Editing a nanobody against a UvrD-like helicase domain

The starting design is a 117-residue nanobody, modelled against a UvrD-like helicase C-terminal domain-containing protein from Acidimicrobiales. It rests on a target helix, pairs a loop with a target strand and reaches the end of the target chain. Every structure and outcome here comes from computation, and none from measured binding.

Target: MTDEQSEKLDGLAEVVRSELDAVGAGNLAVIAADSQAEDIEGALERAGVEFGRPTRRGLDARVTVVPVGLVKGLEVDGAIVVEPARILREQAQGMRALYVALTRATKRVAVVHVEPLPAALCD

Starting nanobody: QLQLVESGGGLVQAGGSLRLSCTASGSTKLMGWFRQGPGKEREFVAYISGSGSSTFYADSVKGRFTISRDNAKNTLYLQMNSLKSEDTAVYYCAALKFSGNYAEPVWGKGTRVTVSS

Predicted complex (target, then binder):
């Protein structure tokens, strides 16, 4: 993990707080490549942000950290999609996973990234 | 604000073809199609980049459906061939508007496709 990537994850908590304010009483998902979910959880724990995981028992939290492989069927008011380029690169059918992740929220999606956004999103 | 209007849905026999259209009220970048069958969750069908140079399809429709766009008309298309009863669904057009590090998903109201055997 580069210093720039580590600094971005440390700043993730501020984005989470800002997006929680934007969705009001609604729910927020933080969605990332499966391999990055633990790093995100660590960053949120260090910042004192309460969150849940989409486990088999389910967690009743306003913020849920969701590995992108588990995003199917998810419905939330807001989402933060972390590193779209990493999702595209690392996931089976990565562009499908990314597009599904970007369309899970009914109100708003924030994107947090260090790597450039994939060209397919920008062109 | 951006609006998306789907059209072209209808009743068609299995093995038949149908072409869906989605007209956007303004310029868009990434666009795609989702569908929701009876009692099912909304599922991804296909996407196309703003220029049309990049496309991707769900495995269930690959080889049978073709996504395309005409940017002069702000219109997205879905050509559906070799239709199956499993393709029965309400089809939704979707666009993503990026503004800085934010995306705003925009959805159409949907157009119904019914495939009879």
């Amino acid at each position: 993990m580069t210093d720039e990537q580590s600094e971005k994850l440390d700043g993730l908590a501020e984005v989470v707080r800002s997006e929680l304010d934007a969705v009001g009483a609604g729910n927020l998902a933080v969605i990332a490549a499966d391999s990055q979910a633990e790093d995100i959880e660590g960053a949120l724990e260090r910042a004192g942000v309460e969150f849940g995981r989409p486990t088999r028992r389910g967690l009743d939290a306003r913020v849920t950290v969701v590995p992108v492989g588990l995003v199917k069927g998810l419905e939330v008011d807001g989402a933060i999609v972390v590193e779209p380029a990493r999702i595209l690169r690392e996931q089976a059918q990565g562009m499908r996973a990314l597009y599904v992740a970007l369309t899970r929220a009914t109100k708003r999606v924030a994107v947090v990234h260090v790597e450039p956004l994939p060209a397919a999103l920008c062109d | 604000q951006l609006q998306l209007v789907e059209s072209g849905g209808g009743l068609v026999q299995a093995g038949g073809s149908l072409r869906l259209s989605c007209t956007a009220s303004g310029s868009t970048k990434l666009m795609g199609w989702f569908r929701q069958g009876p009692g099912k969750e909304r599922e991804f069908v296909a996407y196309i980049s703003g220029s049309g140079s990049s496309t991707f399809y769900a495995d269930s429709v690959k080889g049978r459906f073709t996504i395309s766009r005409d940017n002069a008309k702000n219109t997205l298309y879905l050509q559906m061939n070799s239709l199956k009863s499993e393709d029965t669904a309400v089809y939704y057009c979707a666009a993503l508007k990026f503004s800085g590090n934010y995306a705003e998903p925009v959805w159409g109201k949907g157009t119904r496709v019914t495939v009879s055997s």

Numbering runs sequentially along each chain, not by an antibody scheme. Binder L30, F34, F44 and Y47 pack around target Y99 on the helix, while binder L96 and W107 meet target L102 and T103, respectively. Binder N101 and A103 pair backbone to backbone with target V111 and V109, and binder S49, G50 and S51 hydrogen-bond to target D123. Each design below is compared with the template, meaning the best design so far, beginning with this one. All edits are in the binder.

What does S54M do? Prediction: the edit is harmless, but brings no clear gain and is not kept. Serine has no steady contact, whereas methionine lies against target A120, and binder K29 picks up target C122. Added contact alone does not make a better design.

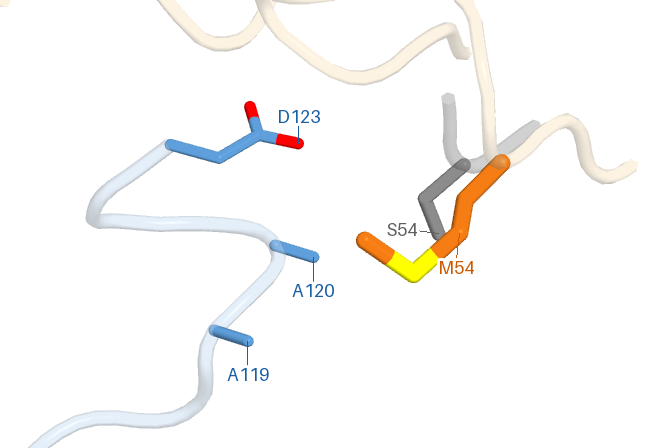
S54M near target A119, A120 and D123, with the old side chain gray, the new one orange and target residues blue. Only one of the repeated predictions is pictured each time, with dashes for its possible hydrogen bonds; the text counts only contacts that most of the models share.

How does L30Y fare? Prediction: it is harmful, so leucine stays. Leucine rests against target Y99, while the tyrosine variant has no reliable placement. The bigger ring may lack room beside the helix.

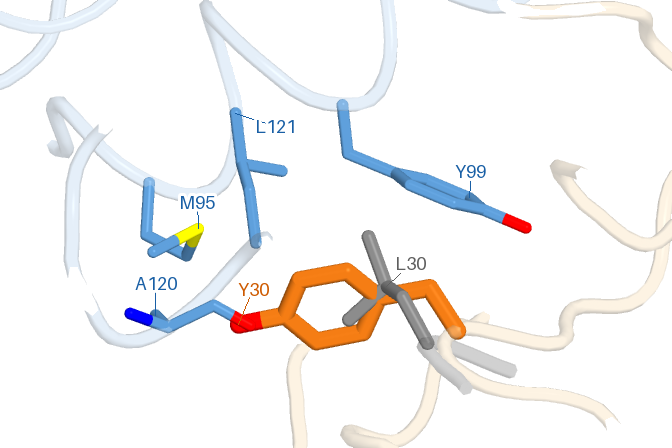
L30Y with target M95, Y99, A120 and L121.

What comes of adding a charge with L96R? Prediction: this is harmful, and the template stands. Leucine makes a hydrophobic contact with target L102, and the arginine variant cannot be positioned with confidence. A long, charged side chain probably suits this nonpolar patch poorly.

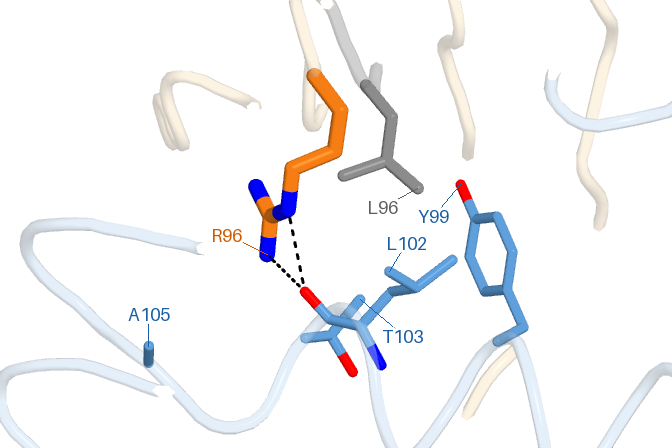
L96R beside target Y99, L102, T103 and A105.

Does the extra hydroxyl of F56Y matter? Prediction: the edit is harmless, leaving the design about level, and is not carried forward. Phenylalanine has no consistent partner here. Tyrosine leans on target M95, to no apparent advantage.

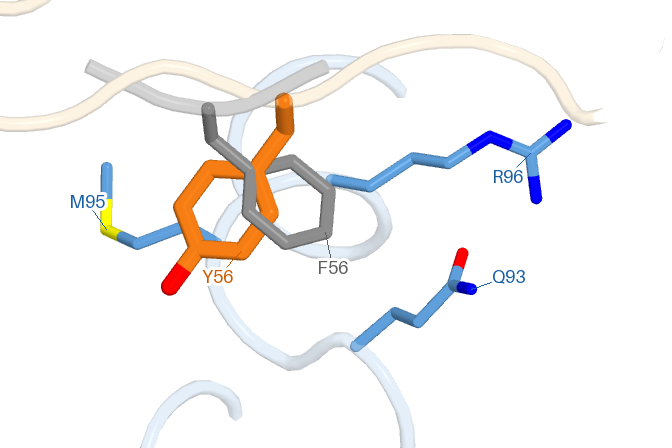
F56Y near target Q93, M95 and R96.

What about N101R, on the strand-pairing loop? Prediction: it is harmful and is dropped. Asparagine pairs its backbone with target V111 and hydrogen-bonds to target H113. With arginine the pose is uncertain, perhaps because a much longer side chain cannot keep that geometry.

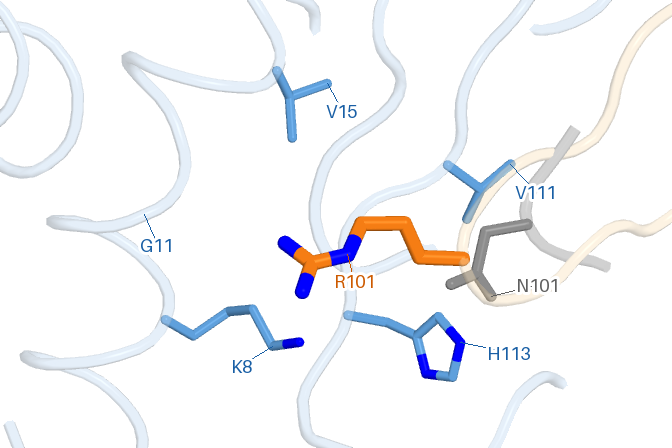
N101R with target K8, G11, V15, V111 and H113.

How does a different ring, Y47H, compare? Prediction: the swap is harmful, so tyrosine remains. It covers target M95 and Y99, whereas histidine yields no dependable arrangement. A smaller, more polar ring may cover these helix residues less well.

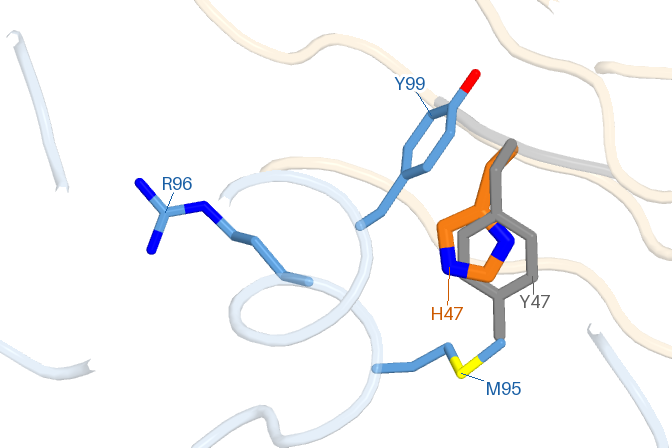
Y47H beside target M95, R96 and Y99.

What happens with L30R? Prediction: the edit is harmful, and the template is unchanged. Leucine's contact with target Y99 gives way to an unsettled pose. Arginine and tyrosine differ chemically but both exceed leucine in size, which suggests that bulk is the problem.

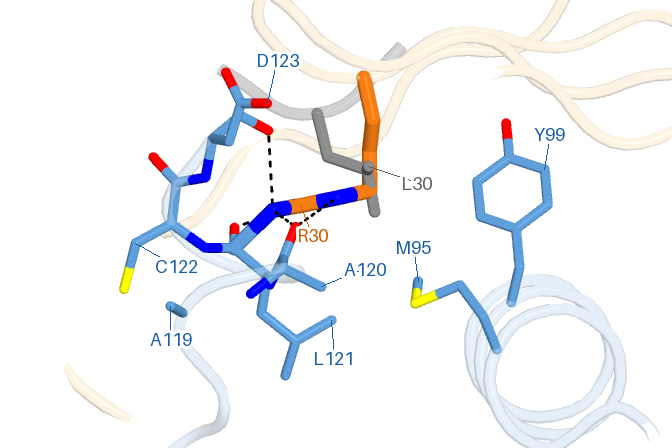
L30R with target M95, Y99 and A119 through D123.

And an aromatic residue on the loop, N101Y? Prediction: this is harmful too, and asparagine stays. The tyrosine variant is too uncertain to show what becomes of the bonds to target V111 and H113. Together with N101R, it hints that a compact polar residue suits this position.

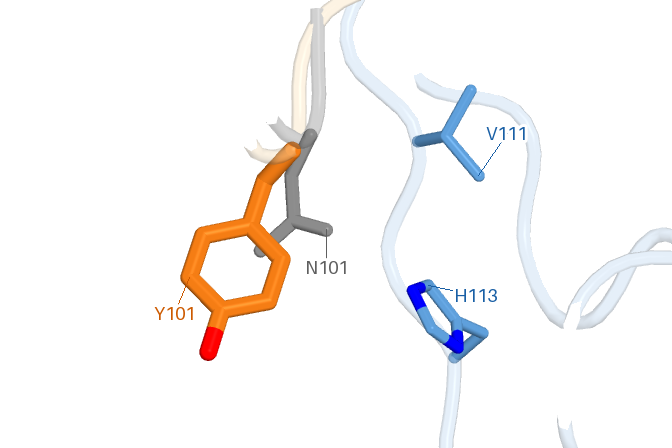
N101Y beside target V111 and H113.

What does moving a side-chain branch with L96I do? Prediction: it is helpful, and this design becomes the template. Isoleucine keeps leucine's contact with target L102 and adds target Y99. Elsewhere, binder K29, L30 and P105 gain packing against target C122, M95 and T103, respectively, while binder S49 and D59 lose hydrogen bonds to target D123 and Q93. Branching nearer the backbone may fit the helix better while keeping the site nonpolar.

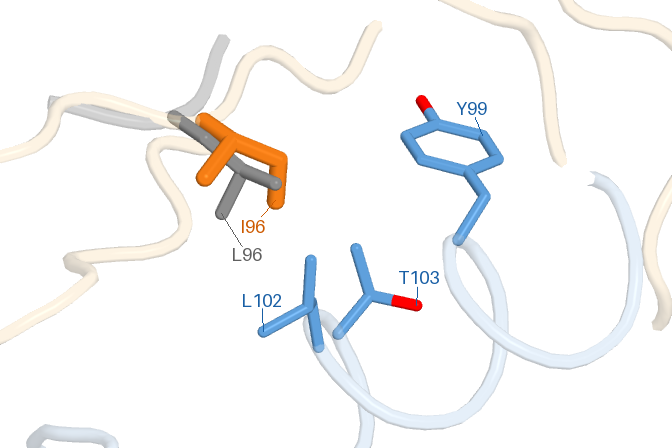
L96I with target Y99, L102 and T103.

How does the new template respond to G50S? Prediction: the edit is harmful and is set aside. Glycine now only grazes target D123, and the serine variant has no trustworthy pose. The loop may depend on a backbone shape that glycine adopts more easily.

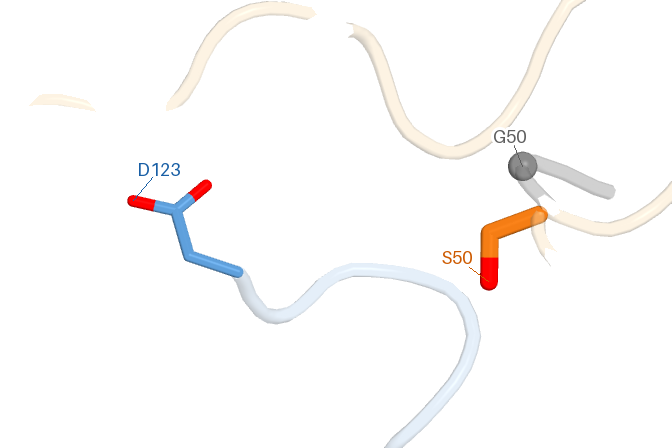
G50S beside target D123.

What about G50L at the same spot? Prediction: it is also harmful, so glycine stays. Where glycine hardly reaches target D123, leucine packs against it and makes a backbone hydrogen bond, but binder K29 loses its bond to the backbone of target C122. Both replacements fit the idea that a side chain here disturbs its surroundings.

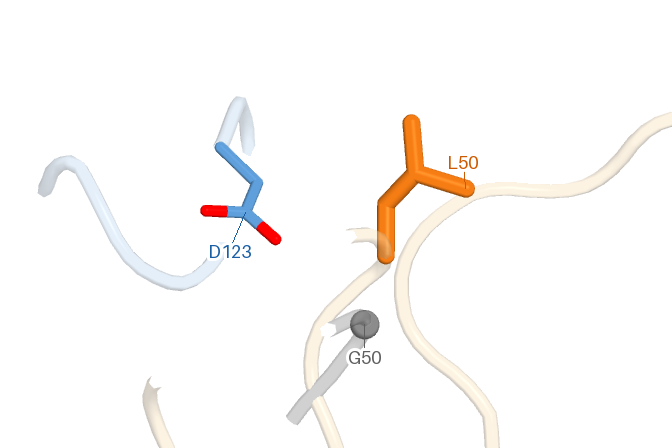
G50L beside target D123.

What follows from Y102M? Prediction: the change is harmful and is not adopted. Tyrosine hydrogen-bonds to target E19 and lies across target E19, R108 and A110. The methionine variant's placement is unclear, plausibly because it offers neither the flat ring nor the hydroxyl.

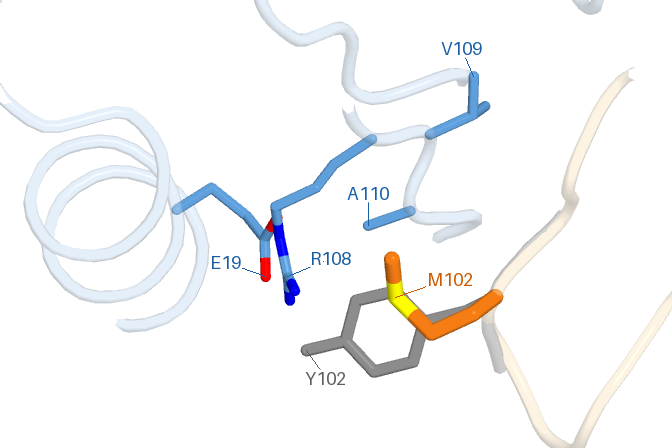
Y102M with target E19, R108, V109 and A110.

How does P105M turn out? Prediction: it is harmful, and proline is retained. Proline sits against target T103, while methionine merely brushes target L102, T103 and V109. Binder L30 trades target M95 for L121, binder F56 leaves target Q93, and binder A94 loses its backbone hydrogen bond to target Y99. Proline's rigidity may help hold the wider interface in place.

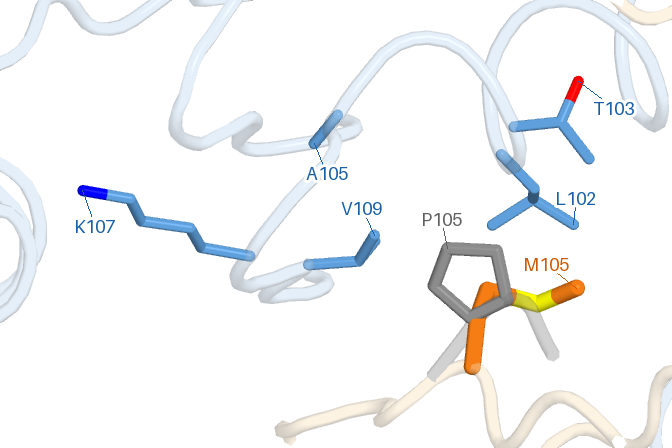
P105M with target L102, T103, A105, K107 and V109.

What is the effect of A103E? Prediction: it is very harmful, and the template keeps alanine. Alanine pairs its backbone with target V109, and no convincing pose emerges with glutamate. Strand pairing brings the chains close, likely leaving little space for a larger, charged group.

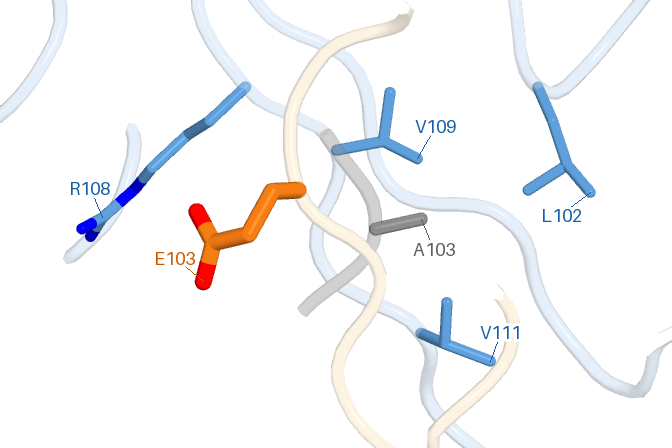
A103E, laid onto the template's pose, with target L102, R108, V109 and V111.

What if L30G removes a side chain altogether? Prediction: the edit is helpful and joins L96I in the template. Leucine contacts target M95 and Y99, whereas glycine only skims target Y99 and L121. Binder Y47 now packs against target A120 and hydrogen-bonds to its backbone, and binder F56 moves from target Q93 and R96 to M95. Freeing space may let these neighbours settle, consistent with the harm predicted for tyrosine and arginine here.

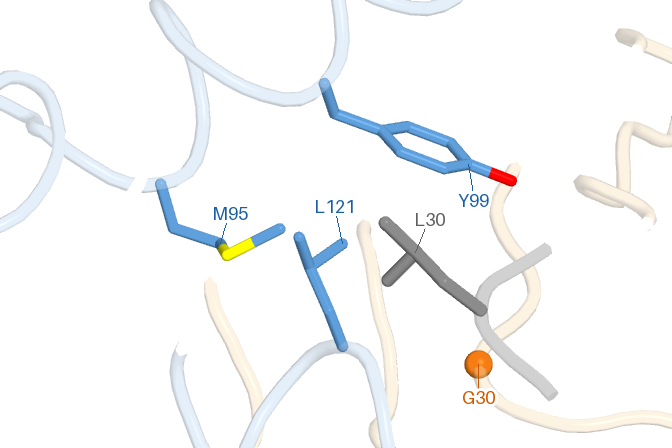
L30G with target M95, Y99 and L121.

What does reversing a charge with K29D do? Prediction: it is helpful and is carried forward. Lysine packs against target C122 and hydrogen-bonds to its backbone, while aspartate makes only a glancing contact with target L121. Binder P105 gains packing against target V109, but the contacts do not clearly explain the improvement.

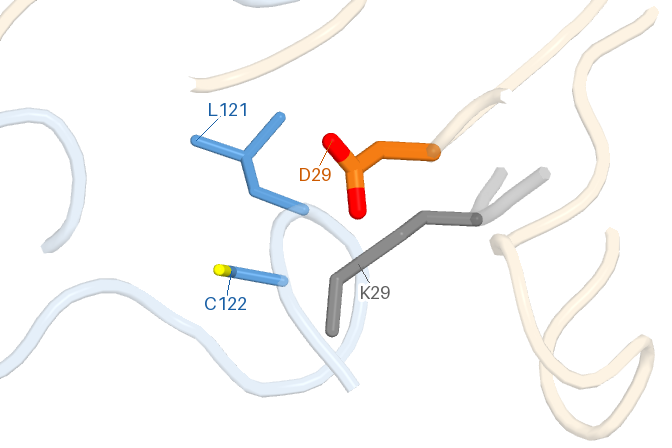
K29D beside target L121 and C122.

The best design overall combines K29D, L30G and L96I. It is predicted to be far better than the start, and its interface is modelled with confidence.

Final nanobody: QLQLVESGGGLVQAGGSLRLSCTASGSTDGMGWFRQGPGKEREFVAYISGSGSSTFYADSVKGRFTISRDNAKNTLYLQMNSLKSEDTAVYYCAAIKFSGNYAEPVWGKGTRVTVSS

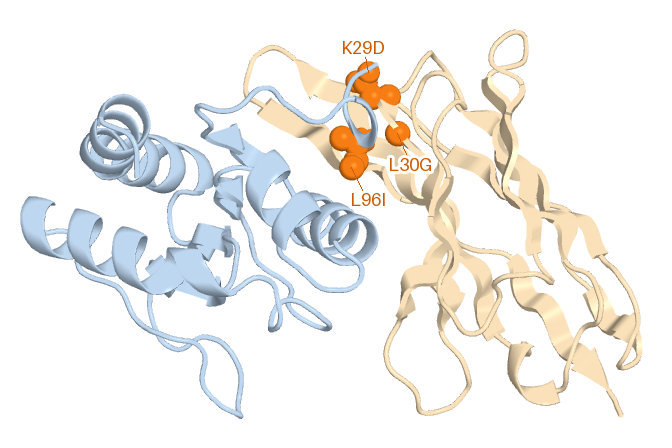
The whole final complex, with the target pale blue, the binder pale orange and the side chains that differ from the start as orange spheres.

Against this target, the predictions favor an aromatic and hydrophobic cradle for target Y99 and its helix. Binder F34, F44, Y47 and I96 supply it, supported by backbone hydrogen bonds from binder G32 and A94, while binder P105 and W107 cover target T103. At binder position 96, isoleucine is preferred to leucine.

Along the target strand, they favor compact residues, binder N101 and A103, for backbone pairing, with the ring and hydroxyl of Y102 between them reaching target E19 and R108. Near the target's end, binder F98 covers target L117 and L121, and small binder residues, S49, G50, S51 and S53, offer hydrogen bonds to target D123. Aspartate at binder position 29 and glycine at 30 are favored even though they scarcely touch the target.

The predictions argue against bulk at binder positions 30 and 101, arginine at 96, and the tested replacements for Y47, G50, Y102 and P105. Above all, they disfavor glutamate at binder position 103, where the two backbones meet.